Student: What surface does this minibinder cover on its target, a CYTH domain-containing protein?

Target: MIEVEKRFQPTEEQLNSLLKDAEFLGSKVNHDVYYDYEDYRLMKERVRLRSRNNNFELKLGHSRGVNTEIEDKKEIENYFKTDNLEKFIEQNFVILVEYKTKRIKYKKNGFAIDIDETDFGYNLCEIELMVEREDEVKEAKEKIVNLAKEYNWDVKKVMSKGLEYLRLFKPEIYKELI

Starting binder: MISEERAQEIAFDNTRAEEEAVLMQEATGNFDELEELIDRLDDLRQEYKSSGEDEIGDILYLRTENTMDEILELLNGQ

Structure prediction before any mutation:
């Protein structure tokens, strides 16, 4: 299963128009913490260690192909060569990025639509499709963009919450990364 | 024995050769810089195609735009 998504920032009117016939699925609050060395070596190597509501995820980026996502705590411990992940984090990492998001979830014609409101003032909307194979990703992205265009949404690039956090609160790190 | 006229011809030829060498070096340097920028852009675009909608993908996007700006500046300033 491969997640295909794109971020948008529609107006309230544009969002309400798209959501008019969408199924409301609920809302939740996510507390995201990204850990890294002080020199942000993991991010430079396309690696991210995230805690979301106390659940860890290790994402390994590849120069070609889809990212590898590991949620099993023991596998994450094996990656860092430790038998105690929390202790390893305490001894080696700092908090690179931390924020809370209120996420309001909808479903429409197979699309997942997430409206994110962060505690640092950055808000966005994500539209997602799931596909089984990598060769389906391009078509899925086109479907997402076409949905947004049907409702006159601007399809310009919208930055992730994590990178916007860095831009606002750790600009020296942000400048070195871009 | 070299005549004065012959010595002046040799001096003139050396000055012209020095000027041509400087122009050649500058032209070669500009092509090398452009080639390096194009190679960097190609690598970034390949990595971006496979990236997710996340911080790494965003960084690659911005680096790609910065590299395109560098190329445009090189072409417009040359």
């Amino acid at each position: 299963m491969i997640e295909v998504e794109k971020r948008f920032q529609p107006t309230e009117e544009q969002l309400n128009s798209l959501l008019k016939d969408a199924e409301f699925l609920g809302s939740k609050v996510n507390h995201d913490v990204y850990y890294d060395y002080e020199d942000y070596r993991l991010m430079k190597e396309r690696v991210r260690l995230r805690s979301r509501n106390n659940n860890f995820e290790l994402k390994l980026g590849h120069s070609r192909g889809v990212n590898t996502e590991i949620e099993d705590k023991k596998e994450i411990e094996n990656y860092f060569k430790t038998d105690n992940l929390e202790k390893f984090i305490e001894q080696n990492f700092v908090i690179l990025v931390e924020y809370k998001t209120k996420r309001i979830k909808y479903k429409k014609n197979g699309f997942a639509i997430d409206i994110d409101e962060t505690d640092f003032g950055y808000n966005l909307c994500e539209i997602e499709l799931m596909v089984e194979r990598e060769d389906e990703v391009k078509e899925a992205k086109e479907k997402i963009v076409n949905l947004a265009k049907e409702y006159n949404w601007d399809v310009k690039k919208v930055m992730s919450k994590g990178l916007e956090y860095l831009r606002l609160f750790k600009p020296e790190i942000y400048k070195e990364l871009i | 024995m070299i005549s004065e006229e012959r010595a002046q011809e040799i001096a003139f030829d050396n000055t012209r050769a020095e000027e041509e060498a400087v122009l050649m070096q500058e032209a070669t340097g500009n092509f090398d810089e452009l080639e390096e920028l194009i190679d960097r852009l190609d690598d970034l675009r390949q990595e971006y195609k496979s990236s997710g909608e996340d911080e790494i993908g965003d960084i690659l996007y911005l680096r790609t735009e910065n590299t395109m700006d560098e190329i445009l500046e090189l072409l417009n300033g040359q």

Tutor: It covers strands and loops rich in arginine and lysine, beside a patch of methionines and other nonpolar residues. The binder meets them with its third and fourth helices and the loop between. All structures here, and all verdicts on whether binding rises, falls or holds, are computed rather than measured.

Student: Take D54E+E55N. Binder Asp54, in that loop, forms salt bridges with target Arg48 and Lys59 and a hydrogen bond with Asn67. Binder Glu55, in helix 4, rests against target Ser160 and Gly162. Is this variant predicted to strengthen or weaken binding?

Tutor: To weaken it greatly. No reliable bound arrangement emerges. Glutamate keeps the charge but may be too long at 54, or the charge removed at 55 may matter.

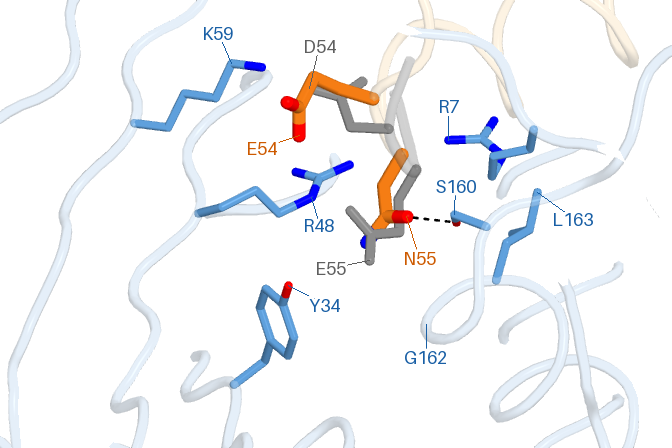
D54E+E55N near target Arg48, Lys59 and Ser160, with old side chains gray, new ones orange and target residues blue. Only one of the repeated predictions is pictured each time, with dashes for its possible hydrogen bonds; some don't hold up in repeat predictions, and the text doesn't count them.

Student: Binder Glu47, in helix 3, pairs with target Arg46 and touches Ser63. Binder Glu53, in the loop, lies along target Glu5, Lys6 and Arg7, holding Arg7 by a salt bridge and a backbone hydrogen bond. Would I regret ordering E47Y+E53Q?

Tutor: Probably; predicted binding gets much worse. The binder's placement becomes uncertain, plausibly because two arginines lose their acidic partners together.

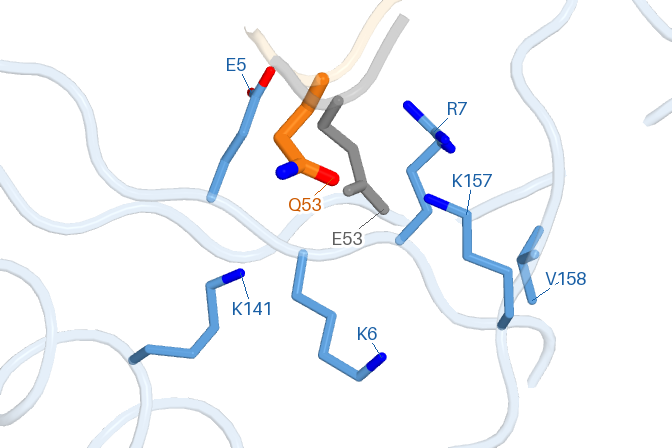
E53Q beside target Glu5, Lys6 and Arg7.

Student: E53Q+Y61Q changes Glu53 along with binder Tyr61, which leans from helix 4 onto target Lys157 and Met159. True or false: it would outperform the best design so far.

Tutor: False; it is predicted to fall far short. Gln53 keeps the backbone bond to target Arg7 but loses the salt bridge. Gln61 hydrogen-bonds to target Lys157, while target Met159 loses its packing with binder positions 58, 61 and 62. Both losses probably contribute.

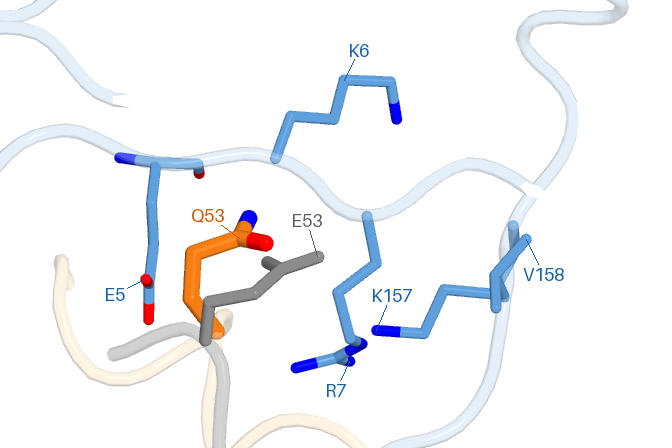
E53Q with target Glu5, Arg7 and Lys157.

Student: E53N+I59D replaces Glu53 and binder Ile59, which nestles among target Met43, Leu163 and Leu177. Say whether it raises binding.

Tutor: It doesn't; predicted binding falls sharply, with no dependable complex to inspect. Burying a carboxylate among nonpolar side chains is likely costly, and asparagine cannot replace the charge at 53.

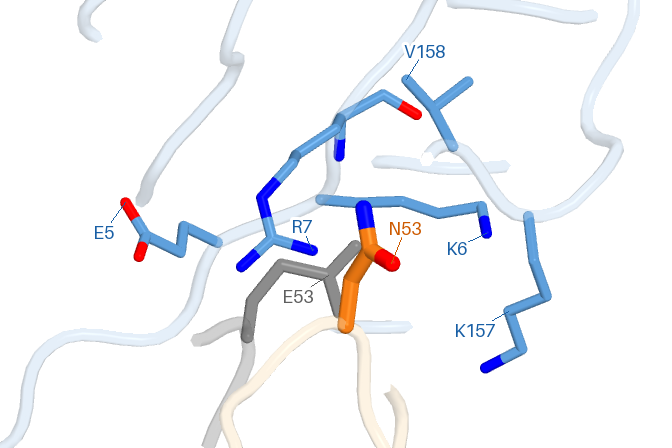
E53N near target Glu5, Lys6 and Arg7.

Student: D54E+L62F lengthens the acid facing target Arg48 and Lys59 and replaces binder Leu62, which touches target Met159, Tyr174 and Ile178. Good idea or bad idea?

Tutor: Bad idea; modelled binding drops steeply, and no trustworthy placement appears. Phenylalanine may crowd the patch. Both variants containing D54E fare badly, which casts suspicion on it without isolating it.

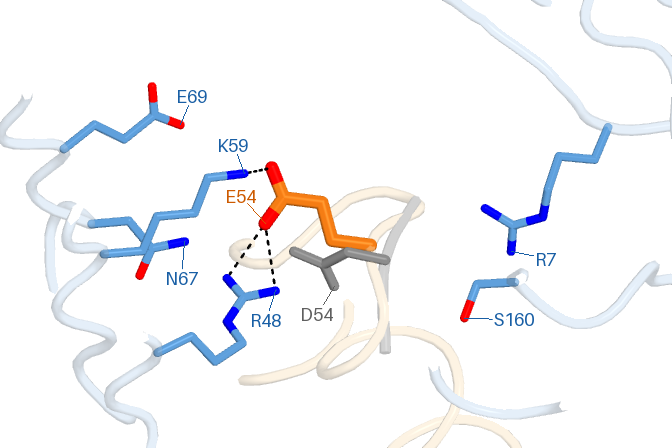
D54E facing target Arg48, Lys59 and Asn67.

Student: V22I+N30P alters binder Val22 in helix 2 and Asn30 in the following loop, neither in lasting contact with the target. Is binding predicted to strengthen or weaken?

Tutor: To strengthen, making this the best design so far, and both substitutions carry forward. Neither new residue engages the target, so contacts don't explain the gain. Proline restricts the backbone and might steady the loop.

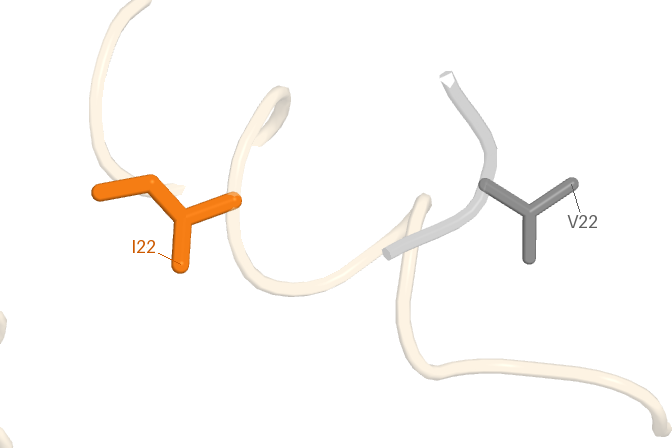
V22I, with the old binder overlaid on the new pose and no target residue close enough to draw.

Student: Binder Glu19 in helix 2 and Gly77 in helix 4 also lack steady target contacts. Is E19M+G77S something I'd regret ordering?

Tutor: No, predicted binding improves, and both join the best design so far. Again neither gains a lasting contact. Serine generally suits a helix better than glycine, and methionine might pack within the binder, but that is conjecture.

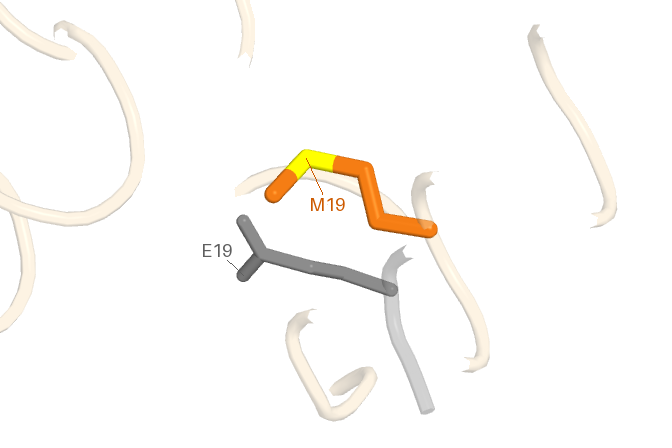
E19M, with no target residue near enough to show.

Student: Binder Asp58, in helix 4, bridges target Arg7 and Lys157, hydrogen-bonds to Ser160, and touches Met159 and Leu163. Binder Tyr61 covers target Lys157 and Met159. True or false: D58Y+Y61E would beat the best design so far.

Tutor: False; it is expected to do far worse, and no convincing pose forms. Tyrosine probably cannot fit a polar network centred on a small acid, and a new acid at 61 apparently doesn't compensate.

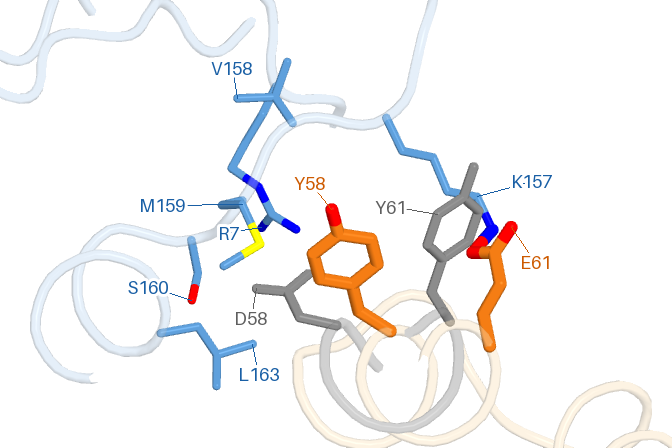
D58Y+Y61E among target Arg7, Lys157, Met159 and Ser160.

Student: E26Y+G29E changes binder Glu26 in helix 2 and Gly29 in the next loop, neither with a regular target partner. Does it raise binding?

Tutor: It doesn't; it lowers predicted binding greatly. The new residues find no partners either, but the binder shifts, losing salt bridges from Glu47 to target Arg46 and from Asp54 to target Arg48, plus Leu62's contact with target Tyr174. Perhaps the loop needs glycine's flexibility to keep the helices aligned.

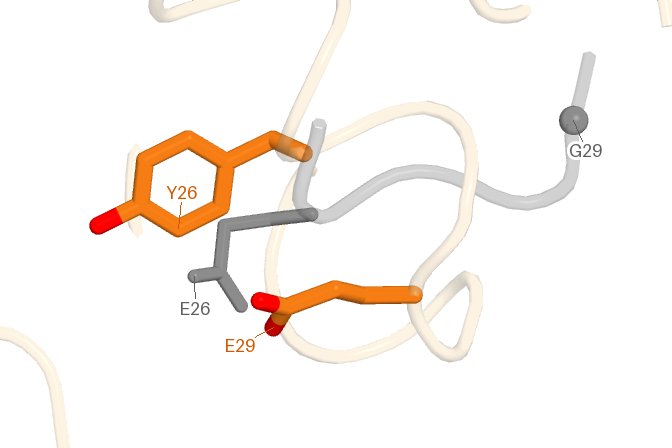
E26Y+G29E, with the old binder overlaid on the new pose and no target residue within drawing range.

Student: D58M+L62M replaces the acid between target Arg7 and Lys157 and the leucine against target Met159, Tyr174 and Ile178. Good or bad for binding?

Tutor: Bad; computed binding drops a long way. Met58 touches target Arg7, Lys157 and Met159 without salt bridges or hydrogen bonds, and Met62 retains only target Ile178. Binder Glu53 switches its salt bridge from target Arg7 to Lys6. Packing seems a poor substitute for the charged network, despite new hydrogen bonds elsewhere.

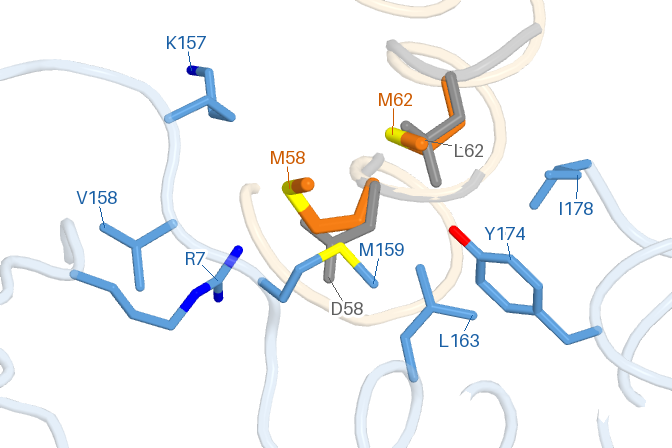
D58M+L62M with target Arg7, Lys157, Met159 and Ile178.

Student: In the best design so far, Glu53 pairs with both target Arg7 and Lys157, while Tyr61 still lies on target Lys157 and Met159. Is E53R+Y61F predicted to strengthen or weaken binding?

Tutor: To weaken it. Phe61 preserves the ring's contacts, whereas Arg53 loses both salt bridges and brings positive charge near target Lys141. The charge reversal is the likelier cause.

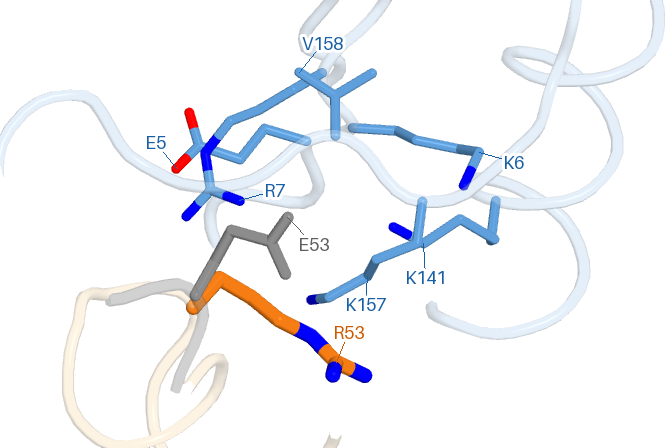
E53R near target Arg7, Lys141 and Lys157.

Student: E47K+L62Q changes the partner of target Arg46 and the leucine on the target's nonpolar patch. Would I regret that order?

Tutor: Probably; modelled binding gets worse. Lys47 sits against the similarly charged target Arg46, and Gln62 keeps target Met159 and Ile178 but loses Tyr174. Binder Asp54 also trades target Arg48 for Lys59. Repulsion and poorer packing could both contribute.

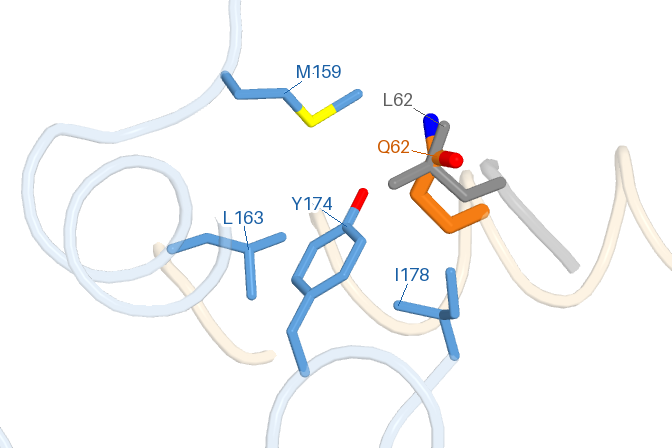
L62Q beside target Met159, Tyr174 and Ile178.

Student: I22V+P30N restores two starting residues at binder positions without steady target contact. True or false: it would outperform the best design so far.

Tutor: False; the predictions roughly tie, so Ile22 and Pro30 stay. The restored residues make no lasting contacts either. With Met19 and Ser77 present, the earlier pair seems to add little.

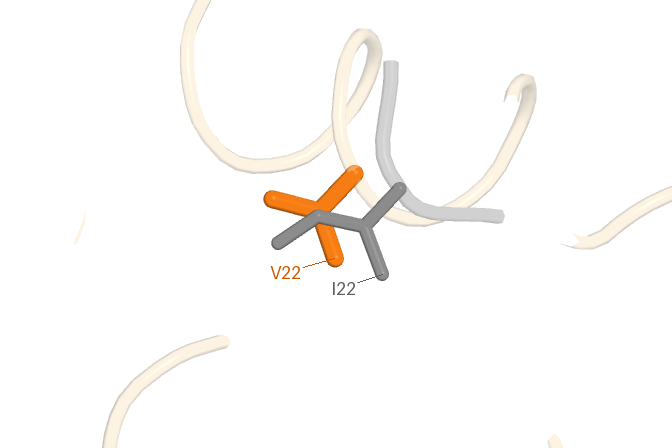
I22V, with no target residue close enough to appear.

Student: Binder Tyr48, in helix 3, only grazes target Lys157, while binder Glu53 bridges that lysine and target Arg7. Say whether Y48L+E53I raises binding.

Tutor: It doesn't; predicted binding is far lower. Leu48 has no stable target contact. Ile53 keeps the backbone bond to target Arg7 and some packing, but no salt bridges, again suggesting that charge matters here. Losing the tyrosine may add to the cost.

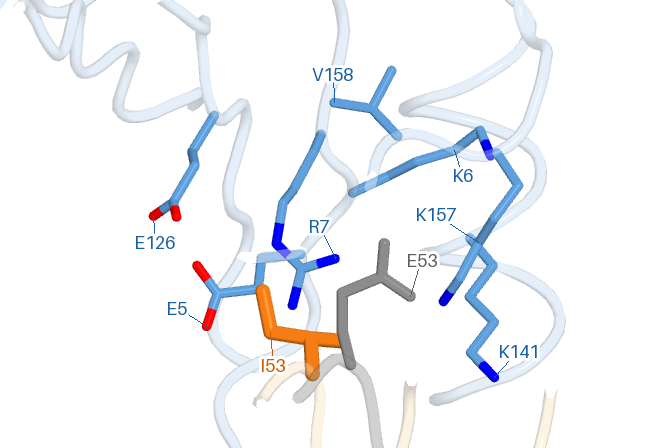
E53I alongside target Glu5, Arg7 and Lys157.

Student: E53K+E55M changes that same bridging glutamate and binder Glu55, which now hydrogen-bonds to target Tyr34 and pairs with Arg48. Good idea or bad?

Tutor: Bad; expected binding drops. Met55 settles against target Tyr34, Met43, Gly162 and Leu163, and Lys53 keeps the backbone bond to target Arg7. The added packing apparently cannot repay the salt bridges lost at both positions.

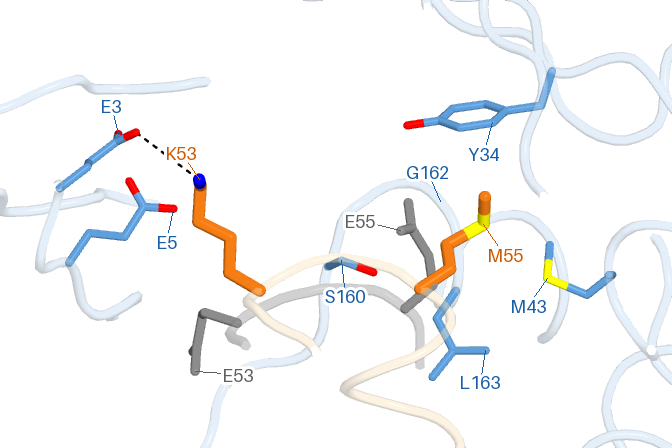
E53K+E55M with target Glu5, Tyr34, Met43 and Leu163.

Student: Binder Glu47 pairs with target Arg46, and binder Asn66, in helix 4, just brushes target Ile178. Is E47A+N66K predicted to strengthen or weaken binding?

Tutor: To weaken it. Ala47 scarcely reaches target Arg46 and Ser63, and Lys66 only skims target Ile178. The missing salt bridge is a plausible cause, though contacts also rearrange elsewhere, with binder Leu62 leaving target Tyr174.

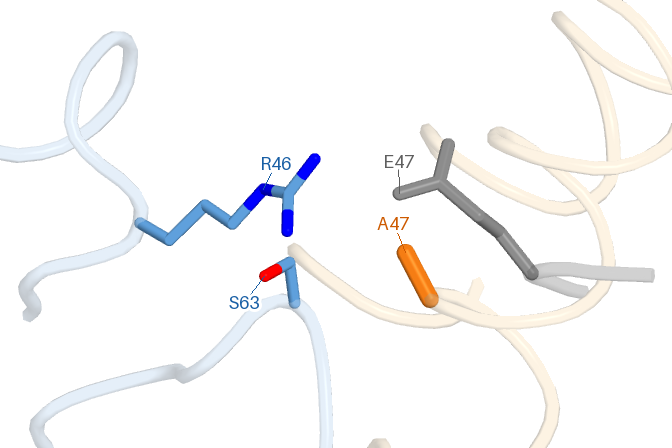
E47A beside target Arg46 and Ser63.

Student: Which design comes out best overall?

Tutor: The one carrying E19M+V22I+N30P+G77S. It is predicted to bind far better than the start, with a confidently modelled interface, although none of those residues steadily touches the target.

Its sequence: MISEERAQEIAFDNTRAEMEAILMQEATGPFDELEELIDRLDDLRQEYKSSGEDEIGDILYLRTENTMDEILELLNSQ

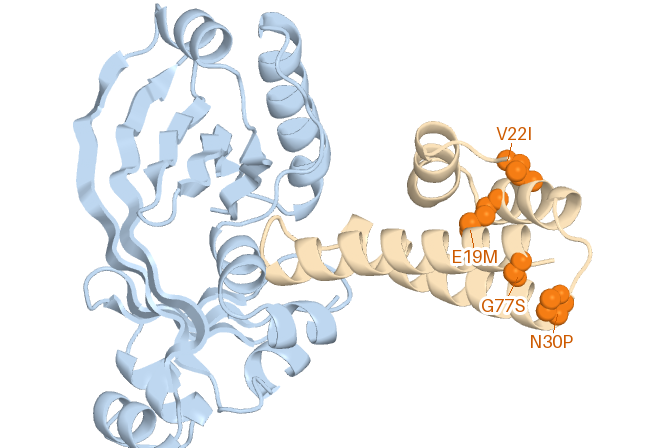
The final complex, with the target pale blue, the binder pale orange and side chains that differ from the start as orange spheres.

Student: So what does this target want from a binder?

Tutor: The predictions favor acids facing its positive charges: binder Glu53 and Asp58 at target Arg7 and Lys157, binder Glu47 at target Arg46, and binder Asp54 and Glu55 at target Arg48. Beside these, they favor nonpolar packing: binder Ile59 on target Leu163 and Leu177, an aromatic ring at 61 over target Lys157 and Met159, and binder Leu62 against target Met159, Tyr174 and Ile178. Binder Ser50, Ile56 and Arg63 also make contacts, but no variant tests them.

Because the substitutions come in pairs, each position's preference is an inference. Taken together, the predictions argue against neutralizing or reversing the acids, lengthening Asp54, or putting polar side chains on the nonpolar patch. They favor preserving this face and exploring the supporting fold, with care around binder Glu26 and Gly29, where changes can shift the whole pose.